# Fitting a helical minibinder to a DUF2461 protein

The surface this binder covers is made mostly of loops, with a group of aromatic side chains in one region and a cluster of arginines in another. It belongs to a DUF2461 domain-containing protein from Actinomycetes, and the 64-residue minibinder meets it with two helices. All structures here are modeled, and every verdict on binding is a prediction drawn from them, not a measurement.

Target sequence: MSRRFSGWPVTAFDVLLELDGDPPAAVREDCREDREQLVRAPMIALLQDLADADDDYDDFTVEGYVSPYYGRWQHQYATIRIARYVAIDLAFDLDGLRLSARWWPADADQRDRYRAAVDDNRSGSELADIVVTLQRRGCRISGDLMKRTPRDYCADHPRGELLRRRSLICELPLGCEEWLHTPEVVERVLAAAAELEPLTSWLATHVALHQPARSGRRLNP

Starting binder: MTEDQFQALEYLDHAIGSLSRNISEIMAQTDLTEESIEEVIELSRKLRKAVKAFLDVLEEVEAQ

In silico complex, binder last:
Amino acid sequence: MSRRFSGWPVTAFDVLLELDGDPPAAVREDCREDREQLVRAPMIALLQDLADADDDYDDFTVEGYVSPYYGRWQHQYATIRIARYVAIDLAFDLDGLRLSARWWPADADQRDRYRAAVDDNRSGSELADIVVTLQRRGCRISGDLMKRTPRDYCADHPRGELLRRRSLICELPLGCEEWLHTPEVVERVLAAAAELEPLTSWLATHVALHQPARSGRRLNP
Amino acid sequence: MTEDQFQALEYLDHAIGSLSRNISEIMAQTDLTEESIEEVIELSRKLRKAVKAFLDVLEEVEAQ
Repeated sequence: MSRRFSGWPVTAFDVLLELDGDPPAAVREDCREDREQLVRAPMIALLQDLADADDDYDDFTVEGYVSPYYGRWQHQYATIRIARYVAIDLAFDLDGLRLSARWWPADADQRDRYRAAVDDNRSGSELADIVVTLQRRGCRISGDLMKRTPRDYCADHPRGELLRRRSLICELPLGCEEWLHTPEVVERVLAAAAELEPLTSWLATHVALHQPARSGRRLNP
Repeated sequence: MTEDQFQALEYLDHAIGSLSRNISEIMAQTDLTEESIEEVIELSRKLRKAVKAFLDVLEEVEAQ
């Protein structure tokens, strides 16, 4: 029915341009209020609308205005937690909007389970088909990759590239288009999330064993 | 601690852990090649950057 998210204002990009590269501390502070109002607040509204549309998206964080090591000043991120180390990430910046399914930072137990599941002909073939389908839809596959097949598996394994993953990220760019300024973003993001769901479901089922994403790390200011 | 600082620490904690595990997997190889050593150096540089950023955030928190 009604949406909280009405679109990023066109002036959001003016703020992001000011923050491009390595802006001085004074510029970063001068932009803080506008960055919050024009860039971050719309992302919060978007994630709230996603959560209203699907209970699977209830557990989210919209990243604050942070240092450049993991998030550039001109990048607005959000994370929807699916299971331990399995998430859907959203990113809004000068290149527009993109969604990613993410399996990272993957602990040793998860890596062992992942390799066993890829080696298994049923679950491994299912993952291979999911990845091929996503690549045909424009997803870019990335993540940490071993140079060689893991020690316990054949060097010429039919799913060797998948076996070598230390983490797995599937990024689906949605582009930088006029609809970013409208409520249409909500429906487009829901559609993209649905396309990524087979991958996050496979990871949650076989790798995370549906372990919860959070351990109560949040601290009150 | 602000919400921004907490989010930064959470991300950096995860990044540090991931980089450390990647280095450990390479170092567990029986035969360390020149290529393996180069990969460990690259990962170690990334780890150093992540730890520096983590410490910077912690020092900001301590100072407030």

Each variant makes one substitution in the binder and is compared with the incumbent, the best design so far.

## 1. Serine 36 to glutamate

Changing serine 36 to glutamate is predicted to improve binding greatly. The serine, in the second helix, has no stable contact with the target. Glutamate lies against the target's Lys147 and forms a salt bridge with Arg148, which the binder's Gln29 now also touches. Extra reach and a negative charge probably suit this basic loop, and the variant becomes the incumbent.

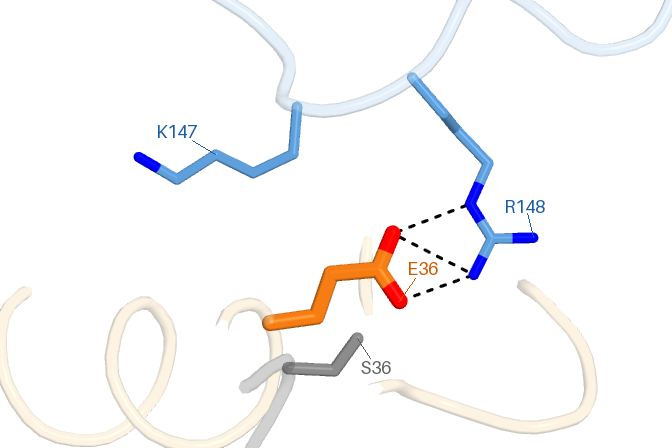
Serine 36 (gray) to glutamate (orange), with the target's Lys147 and Arg148 in blue. Here and below, any dashes link polar atoms that lie close in one sampled model; the text goes by what most predictions agree on, which may be fewer bonds.

## 2. Arginine 21 to methionine

Replacing arginine 21 with methionine, in the first helix, is predicted to be neutral. Arginine hydrogen-bonds to the backbone of target Ala106 and rests on Asp107, but sits near the like-charged Arg111. Methionine settles against Asp107, Ala108 and Arg111. Relief from repulsion may offset the lost hydrogen bond, and the incumbent stays.

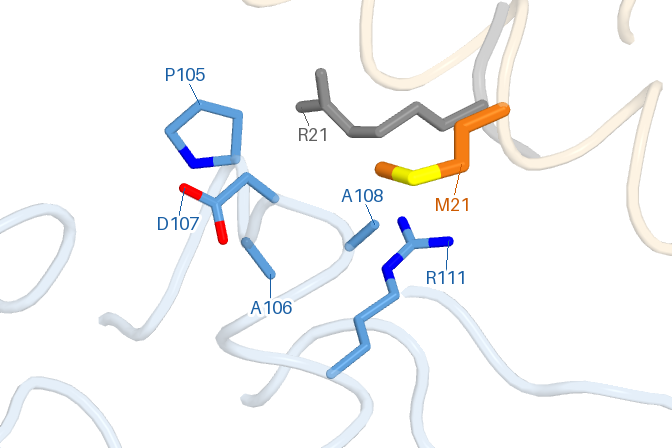
Arginine 21 to methionine, beside target residues Pro105 through Ala108 and Arg111.

## 3. Leucine 12 to lysine

With leucine 12 changed to lysine, computed binding goes down sharply. Both side chains touch the target's Tyr69 from the first helix, so the contacts do not explain the drop. One possibility is that a charge disturbs local hydrophobic packing.

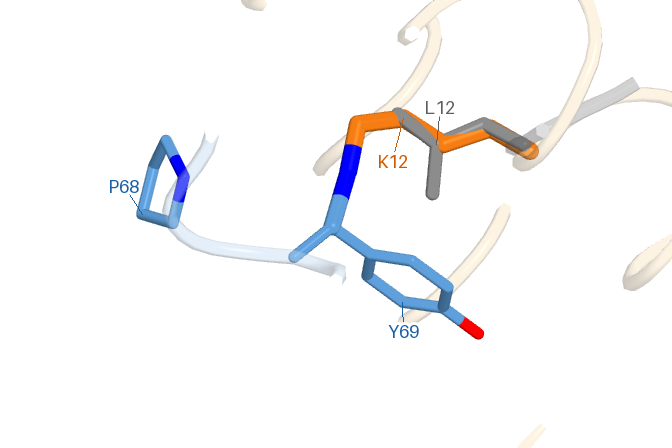
Leucine 12 to lysine, with the target's Pro68 and Tyr69.

## 4. Glutamate 39 to tyrosine

The variant taking glutamate 39 to tyrosine is expected to be a much weaker binder. Glutamate, in the second helix, lies against target Lys147 and pairs with Arg166. With tyrosine, the binder cannot be placed reliably on the target. The lost charge or the bulky ring could be responsible, and this variant alone cannot separate them.

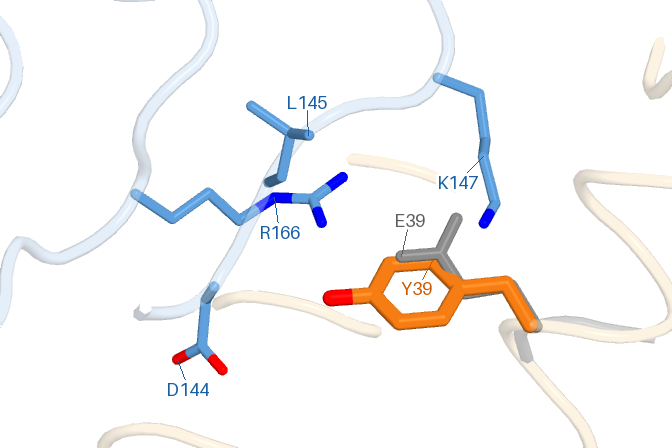
Glutamate 39 to tyrosine, overlaid on the earlier pose, with target Asp144, Leu145, Lys147 and Arg166.

## 5. Glutamate 25 to aspartate

Shortening glutamate 25 to aspartate is predicted to impair binding. Either acid reaches from the first helix to form salt bridges with the target's Arg111, Arg115 and Arg166. Aspartate loses contact with target Met146, although the binder's Asn22 gains packing against target Asp144. Since the charge is unchanged, glutamate's extra length seems to matter.

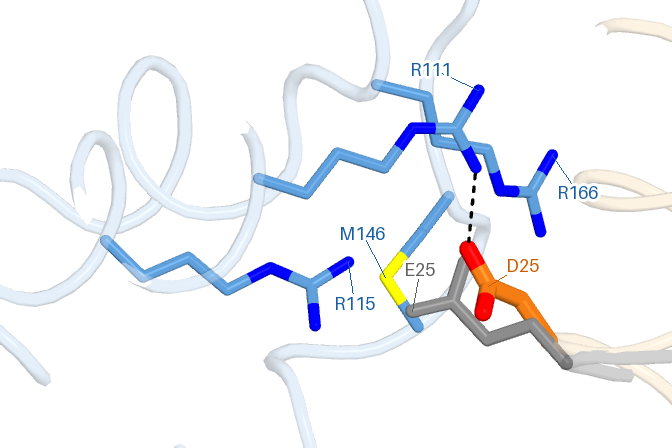
Glutamate 25 to aspartate, among the target's Arg111, Arg115, Met146 and Arg166.

## 6. Isoleucine 26 to aspartate

Switching isoleucine 26 to aspartate is predicted to be beneficial. This first-helix isoleucine merely leans on the target's Arg166, whereas aspartate forms a salt bridge with it, a likely source of the gain. Nearby, the binder's Asn22 adds a backbone hydrogen bond to that arginine, its Glu25 packs against target Arg111, and its Glu39 pairs with target Lys147. Asp26 joins Glu36 in the incumbent.

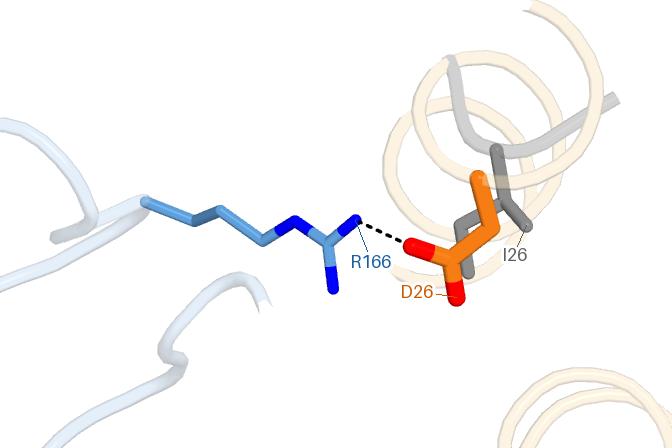
Isoleucine 26 to aspartate, next to the target's Arg166.

## 7. Phenylalanine 6 to aspartate

Computed binding goes down when phenylalanine 6 becomes aspartate. The ring, early in the first helix, only grazes target Arg218, and aspartate makes a salt bridge there. However, the binder's Glu39 loses its bridge to target Arg166. The cause of the decline is uncertain, but a new charge pair evidently does not guarantee a better prediction.

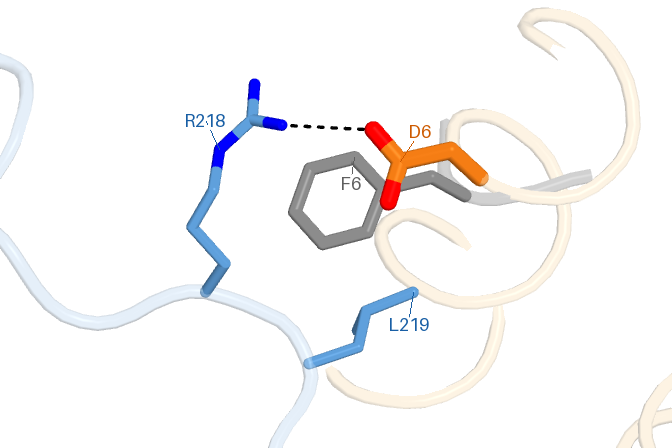
Phenylalanine 6 to aspartate, with the target's Arg218 and Leu219.

## 8. Serine 18 to tyrosine

Taking serine 18 to tyrosine is predicted to be strongly deleterious. From the middle of the first helix, serine nestles against the target's Trp104 and hydrogen-bonds to it. The tyrosine variant yields no trustworthy complex. It retains a hydroxyl, but on a ring that is probably too large for the space.

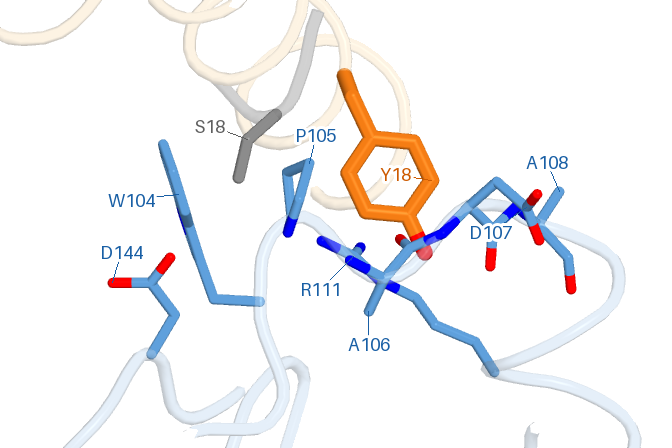
Serine 18 to tyrosine, overlaid on the earlier pose, with target Trp104 through Ala108, Arg111 and Asp144.

## 9. Asparagine 22 to histidine

The substitution of asparagine 22 to histidine is predicted to impair binding severely. Asparagine, one helical turn further along, hydrogen-bonds to the target's Arg111 and Asp144 and meets Arg166 through packing and a backbone hydrogen bond. Histidine leaves the binder's position uncertain, perhaps because a rigid ring cannot reproduce the amide's geometry.

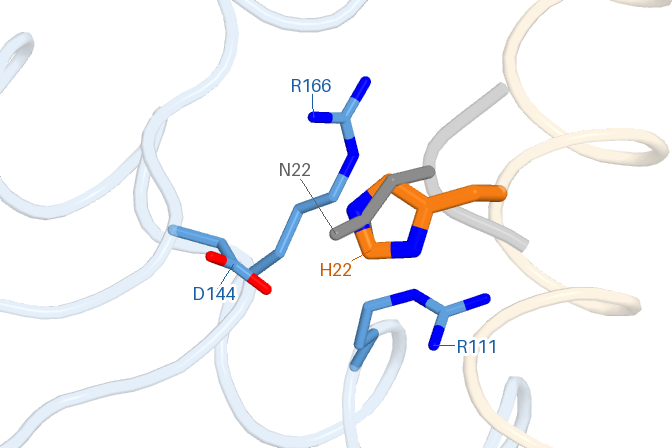
Asparagine 22 to histidine, with the target's Arg111, Asp144 and Arg166.

## 10. Arginine 21 to tryptophan

With arginine 21 changed to tryptophan, the design is expected to be a far weaker binder. In this incumbent, arginine hydrogen-bonds to the backbone of target Pro105 and Ala106. Tryptophan gives no dependable binding mode. Because methionine is tolerated in variant 2, bulk seems a likelier cause than the loss of arginine.

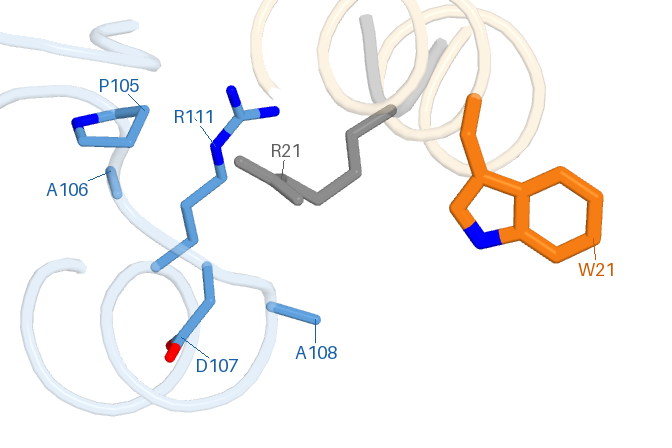
Arginine 21 to tryptophan, overlaid on the earlier pose, with target Pro105 through Ala108 and Arg111.

## 11. Leucine 12 to valine

Exchanging leucine 12 for valine is predicted to be highly deleterious. Leucine has no persistent target contact in this incumbent, yet the valine variant cannot be positioned with confidence, so direct contacts offer no explanation. Together with the lysine result, this suggests that leucine supports the binder's own structure. Valine is shorter and generally less comfortable in a helix.

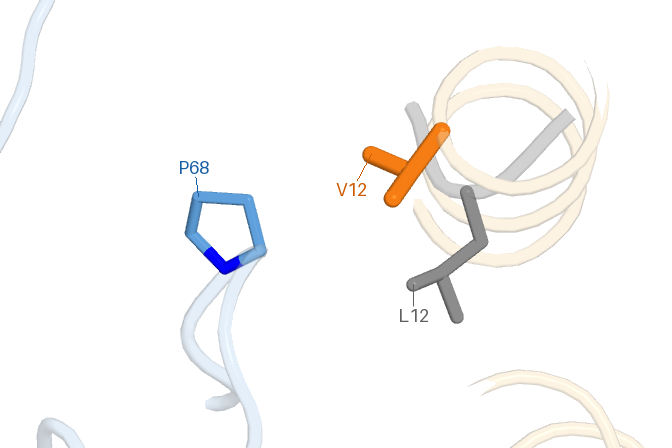
Leucine 12 to valine, overlaid on the earlier pose, with the target's Pro68.

## 12. Glutamate 39 to methionine

Computed binding holds about level when glutamate 39 becomes methionine, so the incumbent stays. Methionine still lies against target Lys147 but gives up the salt bridges to Lys147 and Arg166. The binder's Gln29 gains a hydrogen bond to target Arg148, its Glu25 shifts packing from target Arg111 to Met146, and its Ser18 loses packing against target Trp104. The charge at 39 appears dispensable, which points to shape as tyrosine's problem in variant 4.

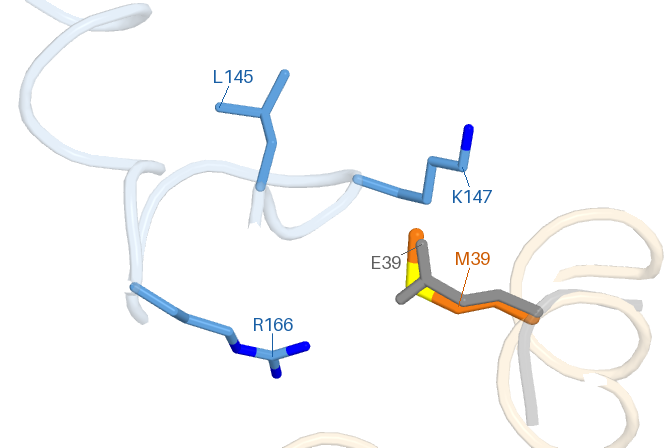
Glutamate 39 to methionine, with the target's Leu145, Lys147 and Arg166.

## 13. Arginine 21 to proline

Converting arginine 21 to proline sends computed binding down steeply. Arginine's hydrogen bonds to the target backbone at Pro105 and Ala106 are no longer possible, and no convincing complex emerges. Proline lacks the backbone NH that a helix relies on, so it probably distorts the segment carrying the binder's Ser18, Asn22 and Glu25.

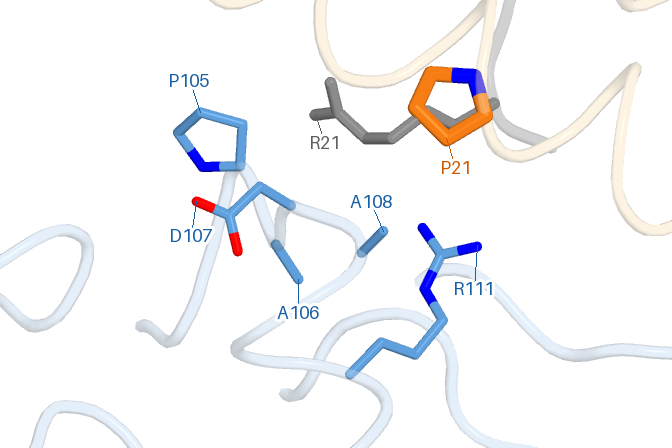
Arginine 21 to proline, overlaid on the earlier pose, with target Pro105 through Ala108 and Arg111.

## 14. Tyrosine 11 to leucine

Changing tyrosine 11 to leucine is predicted to be neutral and is not carried forward. Both first-helix side chains rest on the target's Trp104, and leucine also reaches Tyr70. Elsewhere, binder Glu25 gains contact with target Met146, while binder Asp4 leaves target Gly64. Hydrophobic contact seems sufficient here, with or without a ring.

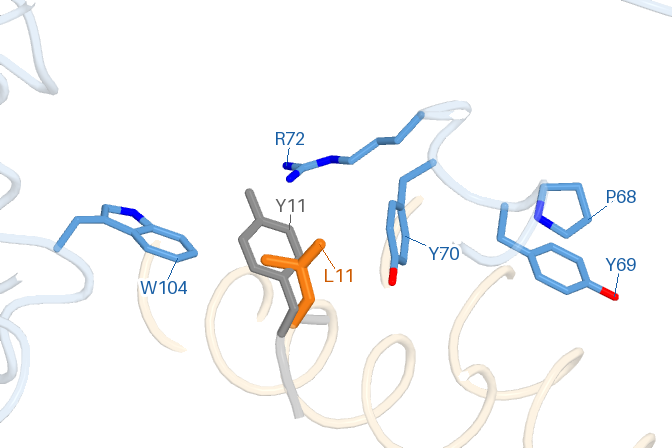
Tyrosine 11 to leucine, with the target's Pro68, Tyr69, Tyr70, Arg72 and Trp104.

## 15. Threonine 2 to tryptophan

The variant taking threonine 2 to tryptophan is expected to be a much weaker binder. Neither residue, in the binder's opening loop, holds a lasting contact with the target, but the binder shifts. Its His14 gains contact with target Tyr85, while its Asp4 and Ser18 lose packing against target Gly64 and Trp104, respectively. Its Arg21 also loses the hydrogen bond to target Pro105. The movement may account for the decline, though the contacts do not reveal why it happens.

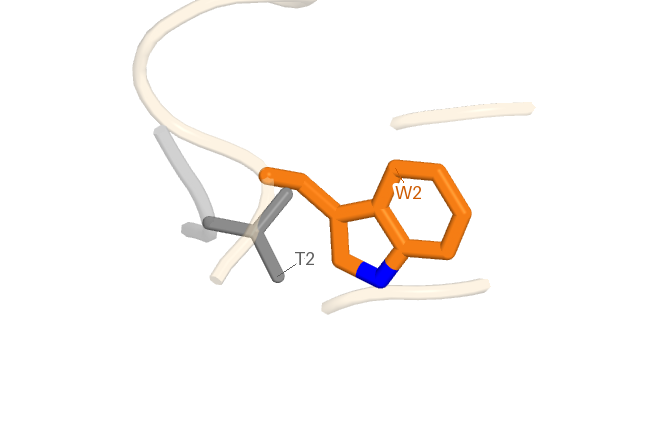
Threonine 2 to tryptophan, with the old binder overlaid on the new pose and no target residue close enough to draw.

## 16. Glutamine 7 to alanine

Trimming glutamine 7 to alanine leaves computed binding essentially unchanged. This first-helix glutamine only brushes the target's Thr61, Glu63 and Gly64, and alanine touches Glu63 and Tyr70 just as lightly. Binder Glu25 again gains target Met146, and binder Asp4 loses target Gly64. The glutamine seems to contribute little, and the incumbent is retained.

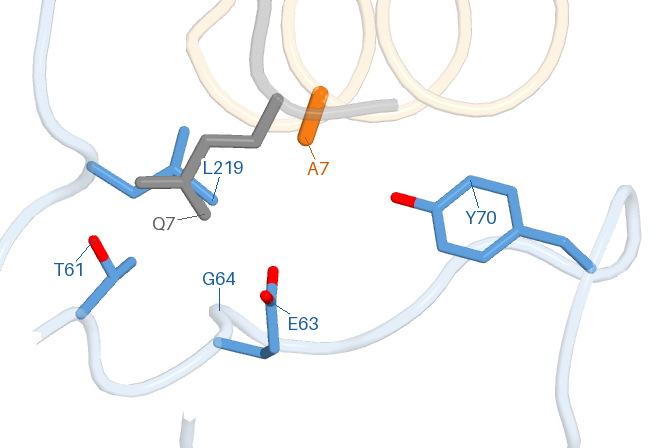
Glutamine 7 to alanine, with the target's Thr61, Glu63, Gly64, Tyr70 and Leu219.

## 17. Arginine 21 to leucine

Changing arginine 21 to leucine is predicted to improve binding. Leucine gives up the hydrogen bonds to the backbone of target Pro105 and Ala106, but fits against Asp107, Ala108 and Arg111 with no charge repulsion. The binder's Gln29 also gains a hydrogen bond to the backbone of target Thr149.

Methionine touches the same residues with no predicted gain, so removing the charge may not be the whole story. Leucine's shape may fit better, or the difference may depend on Asp26, which the methionine variant lacks. Leu21 is kept.

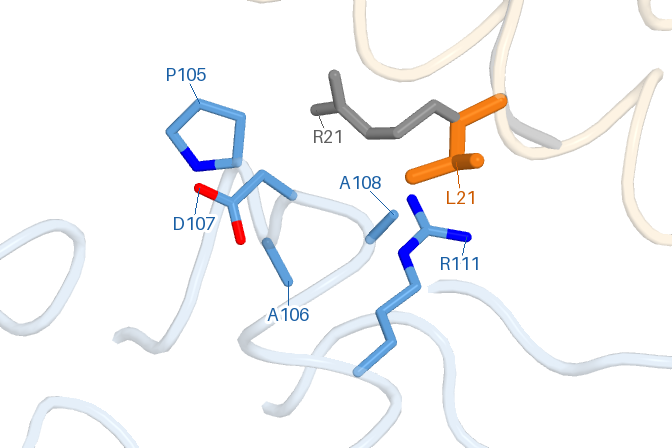
Arginine 21 to leucine, beside target residues Pro105 through Ala108 and Arg111.

## What this target wants from a binder

Variant 17 is the best design overall, combining serine 36 to glutamate, isoleucine 26 to aspartate and arginine 21 to leucine. It is expected to be a far stronger binder than the start, and its interface is modeled with confidence.

Final binder: MTEDQFQALEYLDHAIGSLSLNISEDMAQTDLTEEEIEEVIELSRKLRKAVKAFLDVLEEVEAQ

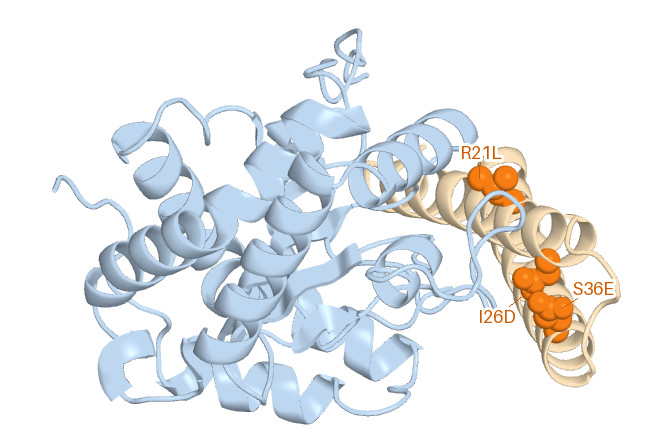
The final complex, with the target in pale blue, the binder in pale orange and the side chains that differ from the start as orange spheres.

The predictions favor well-placed acids facing the target's basic patch. Binder Glu36 meets target Lys147 and Arg148, binder Asp26 pairs with target Arg166, and binder Glu25 spans target Arg111, Arg115 and Arg166. Beside them, leucine is the best residue tried at binder position 21, and the compact hydrogen-bonding Ser18 and Asn22 appear worth preserving.

On the aromatic side, the binder's Tyr11, His14 and Ala15 cover target Trp104, while its Ala53, Val57 and Glu60 meet target Tyr69. Of these, only position 11 is varied, and it accepts leucine. Alanine at binder position 7 and methionine at 39 are also tolerated.

The predictions disfavor rings at binder positions 18, 21, 22 and 39, proline at 21, a shorter acid at 25, aspartate at 6 and tryptophan at 2. They also favor keeping the binder's Leu12, even though it has little contact with the target.